# A minibinder for a WYL domain-containing protein

The target was a WYL domain-containing protein from Oscillospiraceae.

Target sequence: MRPKTRIRYTTRGDIVRVDQIDGRHYPVLAFCTADGRQITSRVRTSLPLEQVLNPRLTQRFLQRPLPICNVLVRYCPGDPWDFYAAYL

Starting binder sequence: SDDDESLDDLAKDFLKAIDADDAEKARFQLRLLAANLRMDFALDGSASRRDRRAVYAVVDRMFEVVEDSEDPDAYRRAFEEMVRLLRALQ

Predicted structure:
Amino acid sequence: MRPKTRIRYTTRGDIVRVDQIDGRHYPVLAFCTADGRQITSRVRTSLPLEQVLNPRLTQRFLQRPLPICNVLVRYCPGDPWDFYAAYL
Amino acid sequence: SDDDESLDDLAKDFLKAIDADDAEKARFQLRLLAANLRMDFALDGSASRRDRRAVYAVVDRMFEVVEDSEDPDAYRRAFEEMVRLLRALQ
Repeated sequence: MRPKTRIRYTTRGDIVRVDQIDGRHYPVLAFCTADGRQITSRVRTSLPLEQVLNPRLTQRFLQRPLPICNVLVRYCPGDPWDFYAAYL
Repeated sequence: SDDDESLDDLAKDFLKAIDADDAEKARFQLRLLAANLRMDFALDGSASRRDRRAVYAVVDRMFEVVEDSEDPDAYRRAFEEMVRLLRALQ
């Protein structure tokens, strides 16, 4: 296994919807890259909220009105679907 | 309670993974810590703007380490920064 270093650009995006698959919830981000590409996608890991947040915080997240704006997004410029986001 | 995982429980799980030399588990546990810490402060109406900013800066570094590094020492250093922050907020 080799150490990896990734160059990421920072932008802001929106959580535009939450997909529900088999009773689990997957936030979907929409953001625009520096070179003008529009990305609308789940985080690459595709972990549901229930696996990441405790049950109380999951429920409170799901009560938030959509879109949840101004979410910090860090993406790879060469592969923008390789991104992570802060779920604020 | 039995359904309500605390930050302390997640921290113990991280330390167990580090003690077991399980870098992938430690990475996973650090990700859970970062997500829950950020969301807890985002949804807690009593937190000041200054405290939220400090928490978010630490959480951003935790996410950076989780997503971009495979080095367990980086995970440990990020965890230690989180612990220092939380002590300072008390």

None of these binders was made or assayed, and all structures and binding effects are computed predictions.

## 1. Aspartate 40 to alanine and glutamate 64 to isoleucine

In the starting binder, Asp40 on helix 2 grazed the target's Arg56 and Leu57, while Glu64 on helix 3 just reached target Tyr84. Replacing them with alanine and isoleucine was predicted to improve binding greatly, and this mutant became the running best.

Ile64 packed against target Leu72 and Arg74, and Ala40 stayed in light contact with Leu57. Binder Asp60 and Asp68 gained salt bridges to target Arg12 and Arg74, respectively, and binder Ser6 gained a hydrogen bond to Asn54. Nonpolar side chains probably suited the nearby leucines better than carboxylates, which are costly to strip of water, but neither mutation was tried alone.

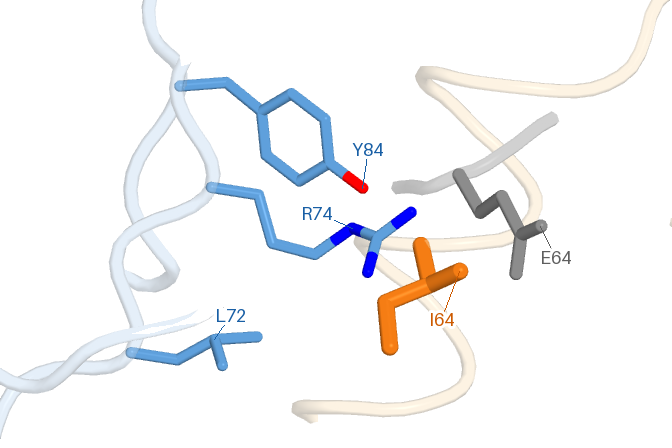
Glutamate 64 to isoleucine, with the old side chain in gray, the new one in orange and target Leu72, Arg74 and Tyr84 in blue. The close-ups each come from a single predicted structure, whose polar contacts are dashed; a bond that most other predictions lack is treated as absent in the text.

## 2. Serine 6 to aspartate and asparagine 36 to aspartate

Binder Ser6 hydrogen-bonded to target Asn54, while binder Asn36 bonded to the target backbone at Val52 and Asn54 and rested against Leu53 and Leu57. The two aspartates were predicted to impair binding severely.

The mutant could not be placed reliably on the target. An asparagine amide can donate hydrogen bonds to backbone carbonyls and a carboxylate cannot, which made position 36 a plausible cause.

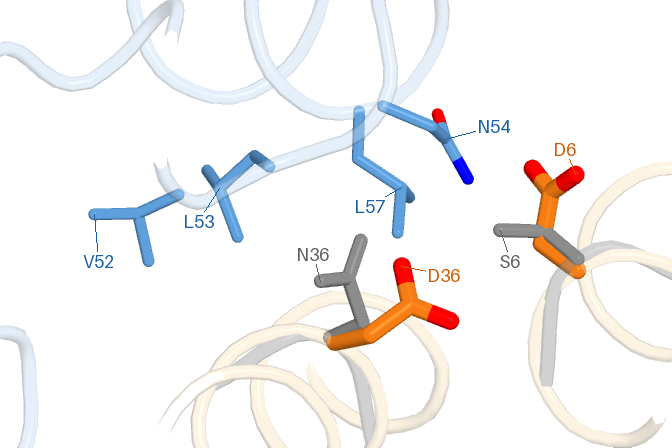
Serine 6 and asparagine 36 to aspartate, overlaid on the earlier pose beside target Val52, Leu53, Asn54 and Leu57.

## 3. Alanine 42 to valine and glutamate 70 to alanine

Binder Ala42 lightly touched target Arg64 and Tyr87, and Glu70, in a binder loop, brushed target Arg2 and Pro3. This pair of mutations was predicted to diminish binding.

Val42 lay against Arg64 and hydrogen-bonded to it through its own backbone, while Ala70 settled against Arg2 and Pro3. These closer contacts did not explain the decline.

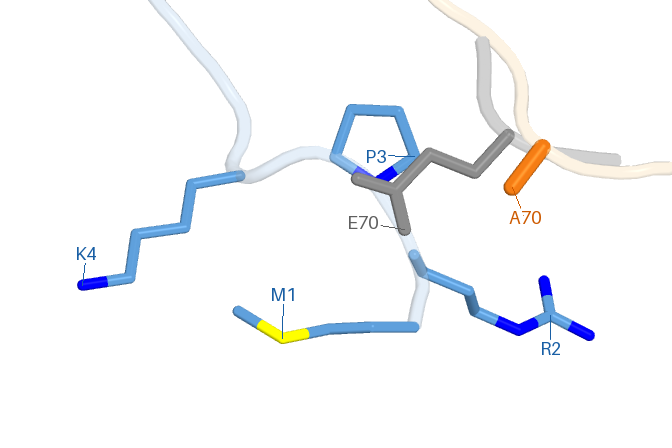
Glutamate 70 to alanine, with target Met1, Arg2, Pro3 and Lys4.

## 4. Glutamate 67 to lysine and aspartate 68 to threonine

Binder Glu67 formed a salt bridge with target Arg2, and binder Asp68 paired with Arg8 and Arg74. Both lay against target Tyr84, to which Asp68 also hydrogen-bonded. Removing both acids was predicted to diminish binding sharply.

Lys67 retained only the Tyr84 packing, and Thr68 found no lasting partner. The bridge from binder Asp60 to target Arg12 also disappeared, as did some packing by binder Phe63 and Ile64. This arginine-rich surface apparently favored negative charge on helix 3.

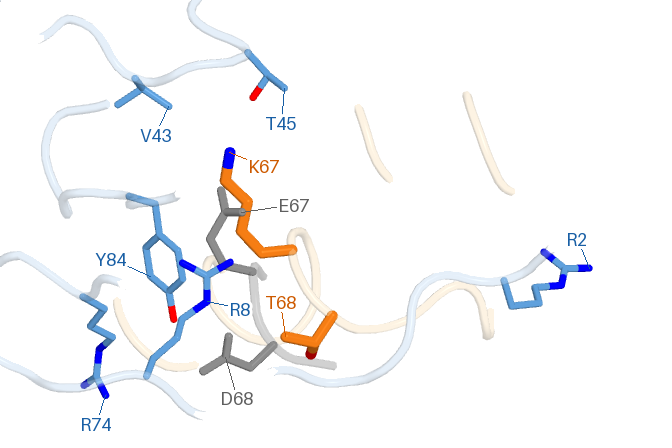
Glutamate 67 to lysine and aspartate 68 to threonine, with target residues including Arg2, Arg8, Arg74 and Tyr84.

## 5. Aspartate 3 to serine and phenylalanine 63 to tryptophan

Binder Asp3 made a salt bridge to target Arg56 and touched Leu57, while binder Phe63 lay across target Ala86, Tyr87 and Leu88. Together, the mutations were predicted to impair binding greatly.

Ser3 made no persistent contact. Trp63 hydrogen-bonded to the Ala86 backbone but no longer packed against Tyr87, and binder Ile64 lost target Leu72. The missing ion pair, the larger ring or both could have been responsible.

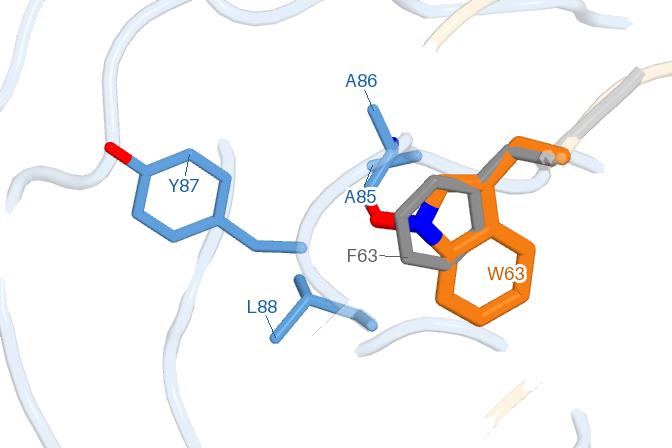
Phenylalanine 63 to tryptophan, with target Ala85 through Leu88.

## 6. Alanine 35 to glutamine

Binder Ala35 only skimmed target Val52 and Leu53. Glutamine here was predicted to diminish binding substantially.

Gln35 contacted target Val52 and Leu88 and hydrogen-bonded to the latter's backbone. However, binder Asn36 lost target Leu57, and binder Phe63 lost Tyr87 and Leu88. The longer side chain seemed to make its contacts by crowding out established ones.

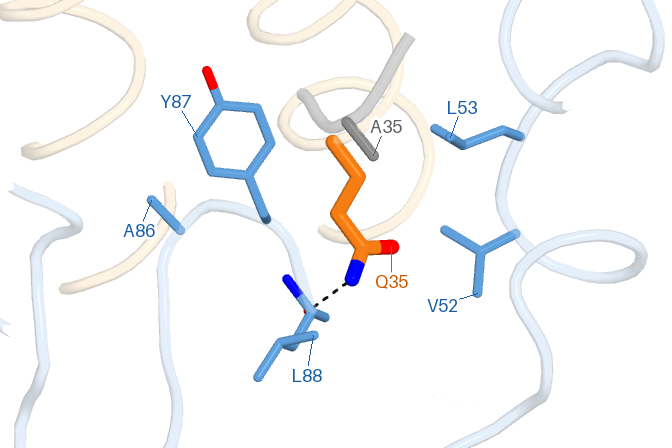
Alanine 35 to glutamine, with target Val52, Leu53 and Ala86 through Leu88.

## 7. Asparagine 36 to tyrosine

Binder Asn36 held the target backbone at Val52 and Asn54, beside Leu53 and Leu57. The tyrosine was predicted to impair binding strongly.

Tyr36 kept only the Leu57 contact. Binder Met39 parted from target Leu53, and binder Leu43 from Arg60, although binder Arg38 gained a hydrogen bond to the target backbone at Asn70. The ring probably could not fit where the small amide had, and so shifted helix 2.

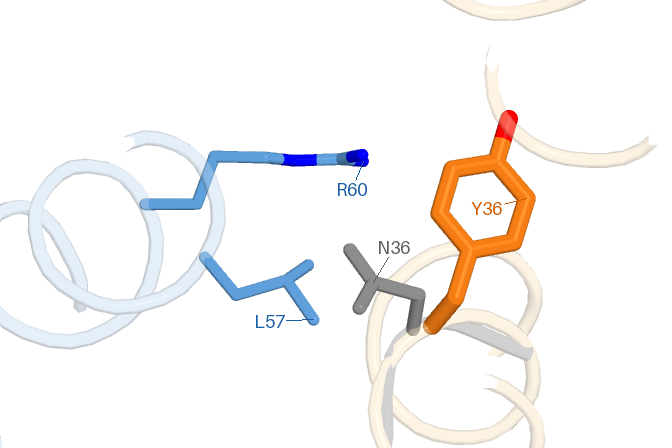
Asparagine 36 to tyrosine, with the earlier binder overlaid on the new pose beside target Leu57 and Arg60.

## 8. Leucine 43 to arginine

Binder Leu43 rested on target Arg60 and Arg64, and its backbone hydrogen-bonded to Arg60. Introducing arginine was predicted to diminish binding drastically.

No dependable binding geometry emerged. Leucine can lie along the hydrocarbon stems of arginines, whereas another positive charge was probably repelled by their tips.

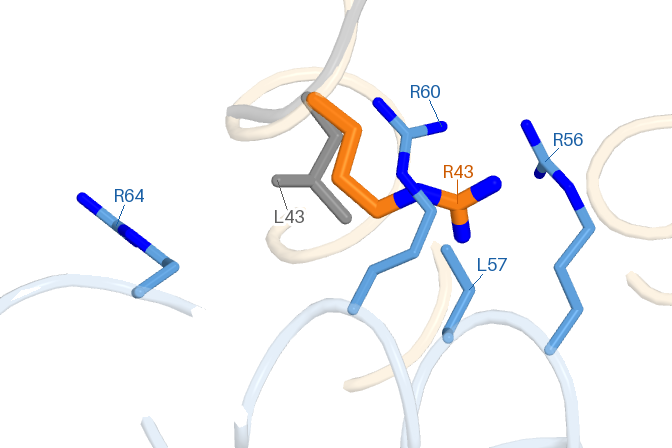
Leucine 43 to arginine, overlaid on the earlier pose beside target Arg56, Leu57, Arg60 and Arg64.

## 9. Phenylalanine 63 to histidine

The ring of binder Phe63 contacted target Ala86, Tyr87 and Leu88. Histidine was predicted to leave binding about the same, and it was not adopted.

His63 packed against Ala86 alone. The broader reach of phenylalanine thus appeared dispensable, at least when a compact ring remained.

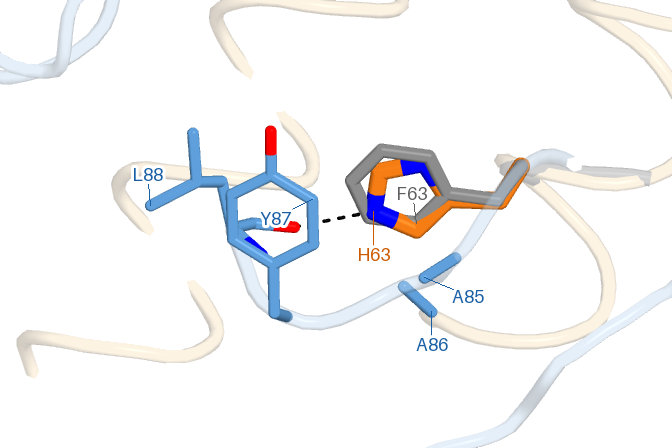
Phenylalanine 63 to histidine, with target Ala85 through Leu88.

## 10. Leucine 32 to tyrosine

Binder Leu32 made a hydrophobic contact with target Val52. Its mutation to tyrosine was predicted to impair binding severely.

Tyr32 reached both Val52 and Leu53, and binder Asp4 gained a salt bridge to target Arg56, but binder Ser6 lost its hydrogen bond to Asn54. The added bulk may have disturbed how helix 1 met the target.

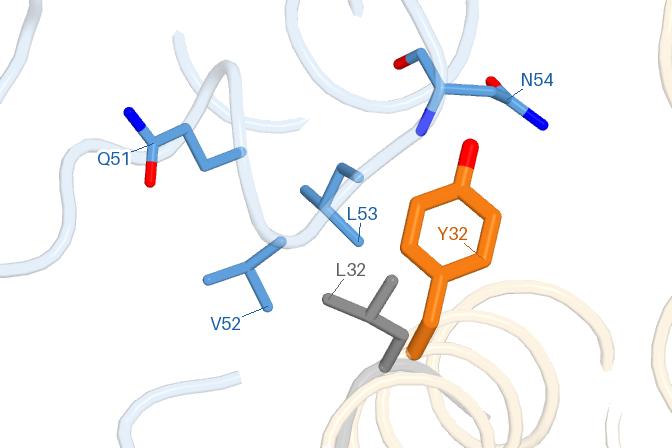
Leucine 32 to tyrosine, with target Gln51 through Asn54.

## 11. Glutamate 70 to leucine

Binder Glu70 had only glancing contact with target Arg2 and Pro3. With leucine in its place, predicted binding was essentially unchanged, and the running best was retained.

Leu70 did not engage the target consistently, suggesting that this loop position contributed little.

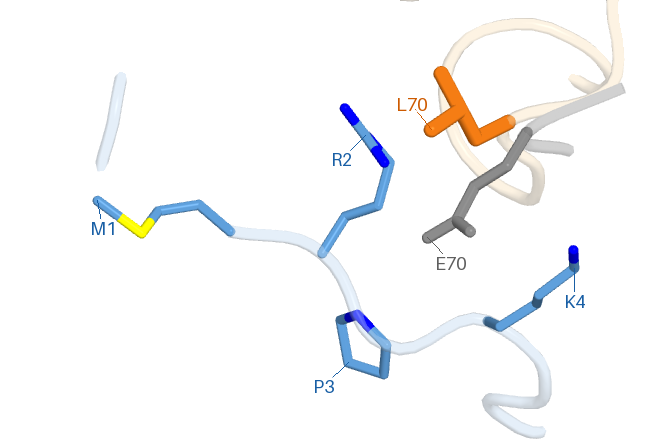
Glutamate 70 to leucine, with target Met1 through Lys4.

## 12. Arginine 31 to glutamate

Binder Arg31 scarcely reached target Leu88. Reversing its charge was predicted to diminish binding greatly.

The mutant had no well-defined placement, and so faint an original contact did not account for the loss. One possibility was repulsion from a terminal carboxylate on Leu88, which ended the modelled target chain but may not end the full protein.

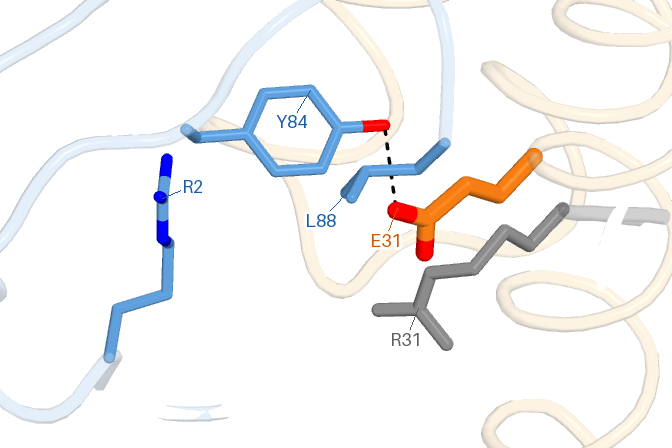
Arginine 31 to glutamate, with target Arg2, Tyr84 and Leu88.

## 13. Isoleucine 64 to phenylalanine and glutamate 70 to arginine

Binder Ile64 sat against target Leu72 and Arg74, and binder Glu70 skirted Arg2 and Pro3. The double mutation was predicted to impair binding substantially.

Phe64 kept Arg74 but lost Leu72, and Arg70 had no stable partner. Binder Asp68 also let go of target Tyr84, and binder Phe63 of Leu88. The rigid ring may have unseated helix 3, though the added positive charge near the target's basic amino terminus could also have contributed.

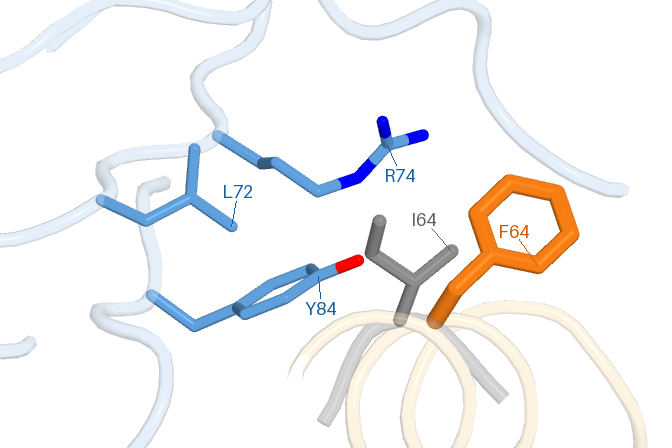
Isoleucine 64 to phenylalanine, with target Leu72, Arg74 and Tyr84.

## 14. Aspartate 68 to glutamate

Binder Asp68 bridged to target Arg8 and Arg74 and met Tyr84 through packing and a hydrogen bond. Lengthening it by one methylene group was predicted to boost binding, and Glu68 joined the running best.

Glu68 preserved the Arg74 and Tyr84 interactions but not the Arg8 bridge, and binder Leu43 lost contact with target Arg64. The longer acid may have reached its partners with less strain, but the contacts alone did not explain the gain.

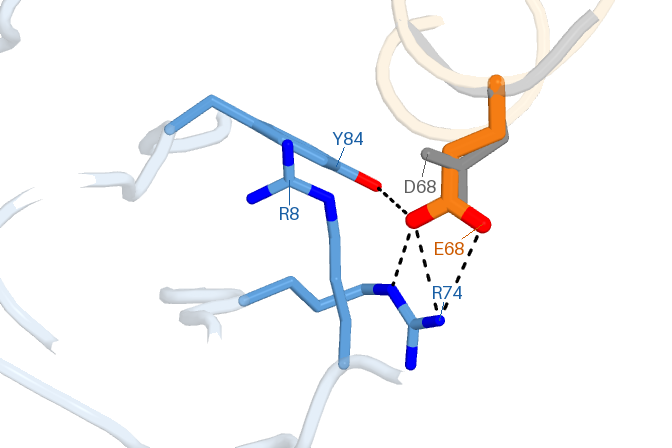
Aspartate 68 to glutamate, with target Arg8, Arg74 and Tyr84.

## 15. Alanine 42 to glutamate

In the running best, Ala42 hydrogen-bonded through its backbone to target Arg64. Glutamate at this position was predicted to improve binding and was carried forward.

Glu42 formed a salt bridge with Arg64 and packed against target Ile68. Binder Leu43 gained contacts with target Phe61 and Arg64, while binder Met39 lost Leu57. Glutamate probably suited this mixed surface by offering a charged tip to the arginine and a short hydrocarbon stem to the isoleucine.

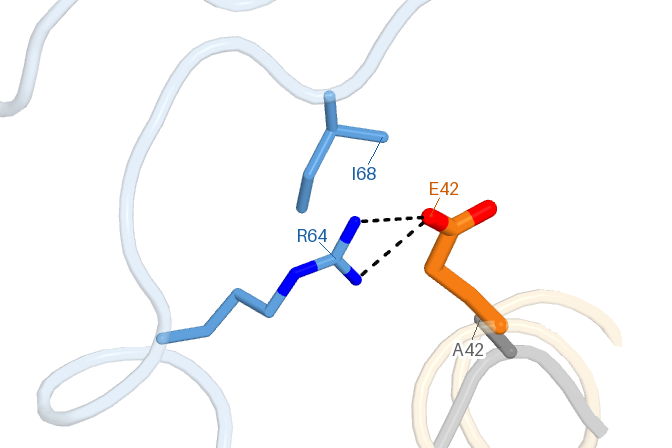
Alanine 42 to glutamate, with target Arg64 and Ile68.

## 16. Asparagine 36 to proline

Binder Asn36 still bonded to the target backbone at Val52 and Asn54 and touched Leu53 and Leu57. Proline was predicted to diminish binding sharply.

Pro36 contacted only Leu53, and the binder's Asp3, Ala35 and Met39 also lost interactions, despite new ones from its Arg38 and Glu42 to target Tyr87. Like aspartate and tyrosine, proline lacked the side-chain amide that this site seemed to require, and it may also have distorted helix 2.

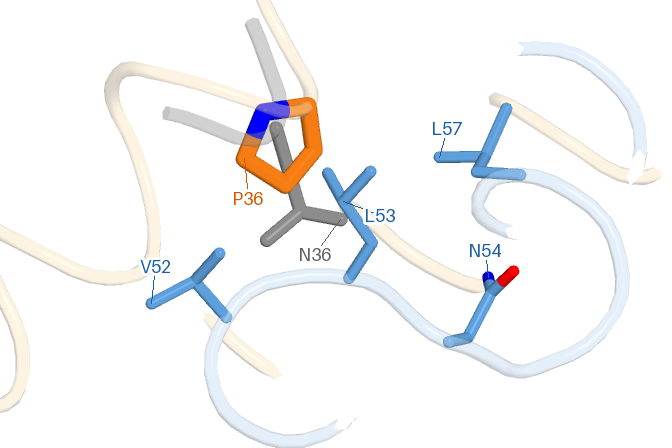
Asparagine 36 to proline, with target Val52, Leu53, Asn54 and Leu57.

## 17. Aspartate 2 to arginine and serine 6 to aspartate

Binder Asp2 leaned on target Arg56, and binder Ser6 touched and hydrogen-bonded to Asn54. These mutations were predicted to have little net effect on binding, and neither was kept.

The binder's new Arg2 still contacted Arg56, and Asp6 preserved the hydrogen bond. Tolerance of Asp6 here suggested that Asp36 had caused most of the loss in the second mutant, although the backgrounds differed.

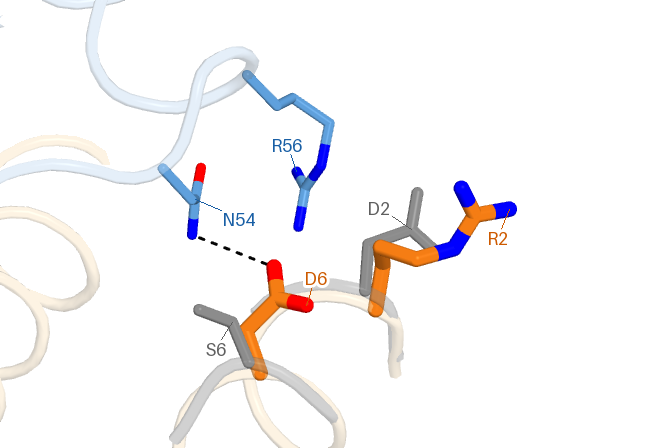
Aspartate 2 to arginine and serine 6 to aspartate, with target Asn54 and Arg56.

## 18. Isoleucine 64 to tryptophan

Binder Ile64 remained nestled against target Leu72 and Arg74. Enlarging it to tryptophan was predicted to impair binding greatly.

Trp64 retained Arg74 but lost Leu72, as phenylalanine had. Distant contacts shifted too, with binder Asp3, Glu42 and Leu43 losing target Arg60, Ile68 and Phe61, respectively. This single mutation strengthened the inference that aromatic rings fitted position 64 poorly.

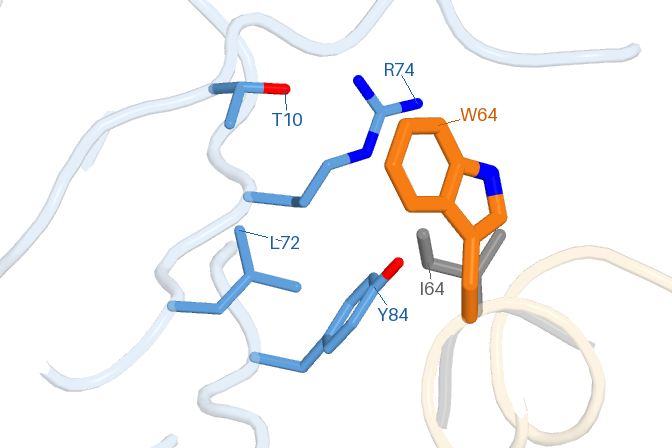
Isoleucine 64 to tryptophan, with target Thr10, Leu72, Arg74 and Tyr84.

## What the predictions favored

The best design overall was the fifteenth mutant, which combined aspartate 40 to alanine, alanine 42 to glutamate, glutamate 64 to isoleucine and aspartate 68 to glutamate. Together these were predicted to improve binding greatly over the start, and the interface was modelled with confidence.

Final binder sequence: SDDDESLDDLAKDFLKAIDADDAEKARFQLRLLAANLRMAFELDGSASRRDRRAVYAVVDRMFIVVEESEDPDAYRRAFEEMVRLLRALQ

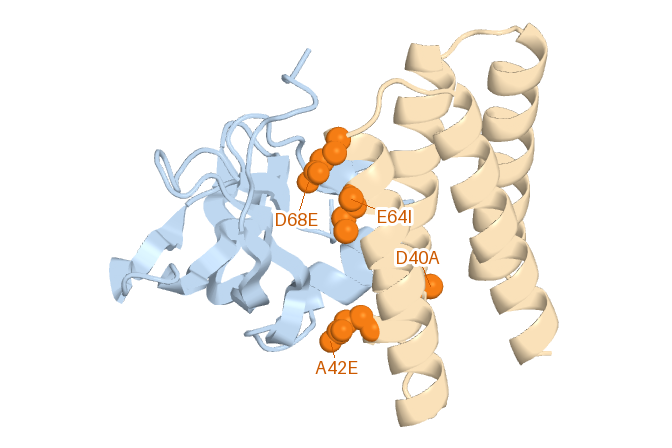
The whole final complex, with the target in pale blue, the binder in pale orange and side chains that differ from the start as orange spheres.

On binder helix 2, the predictions favored asparagine at position 36 to hydrogen-bond with the target backbone. Around it, nonpolar Leu32, Met39, Ala40 and Leu43 covered the target's Val52, Leu53, Leu57 and Phe61, and position 35 fared better small. On helix 3, isoleucine at 64 suited target Leu72 and Arg74, while 63 accepted phenylalanine or histidine.

The target's arginines favored acidic partners. Binder Asp3 paired with target Arg56 and Arg60, and binder Glu42, Asp60, Glu67 and Glu68 paired with target Arg64, Arg12, Arg2 and Arg74, respectively. Binder positions 2, 6 and 70 tolerated some change.

The predictions argued against replacing the binder's Asn36, adding bulk at 32, 35 or 64, placing arginine at 43, or removing the acids at 67 and 68 together. Even on this basic target, negative charge was favored only in suitable places: glutamate belonged at 42 and 68, facing arginines, and was best avoided at 31.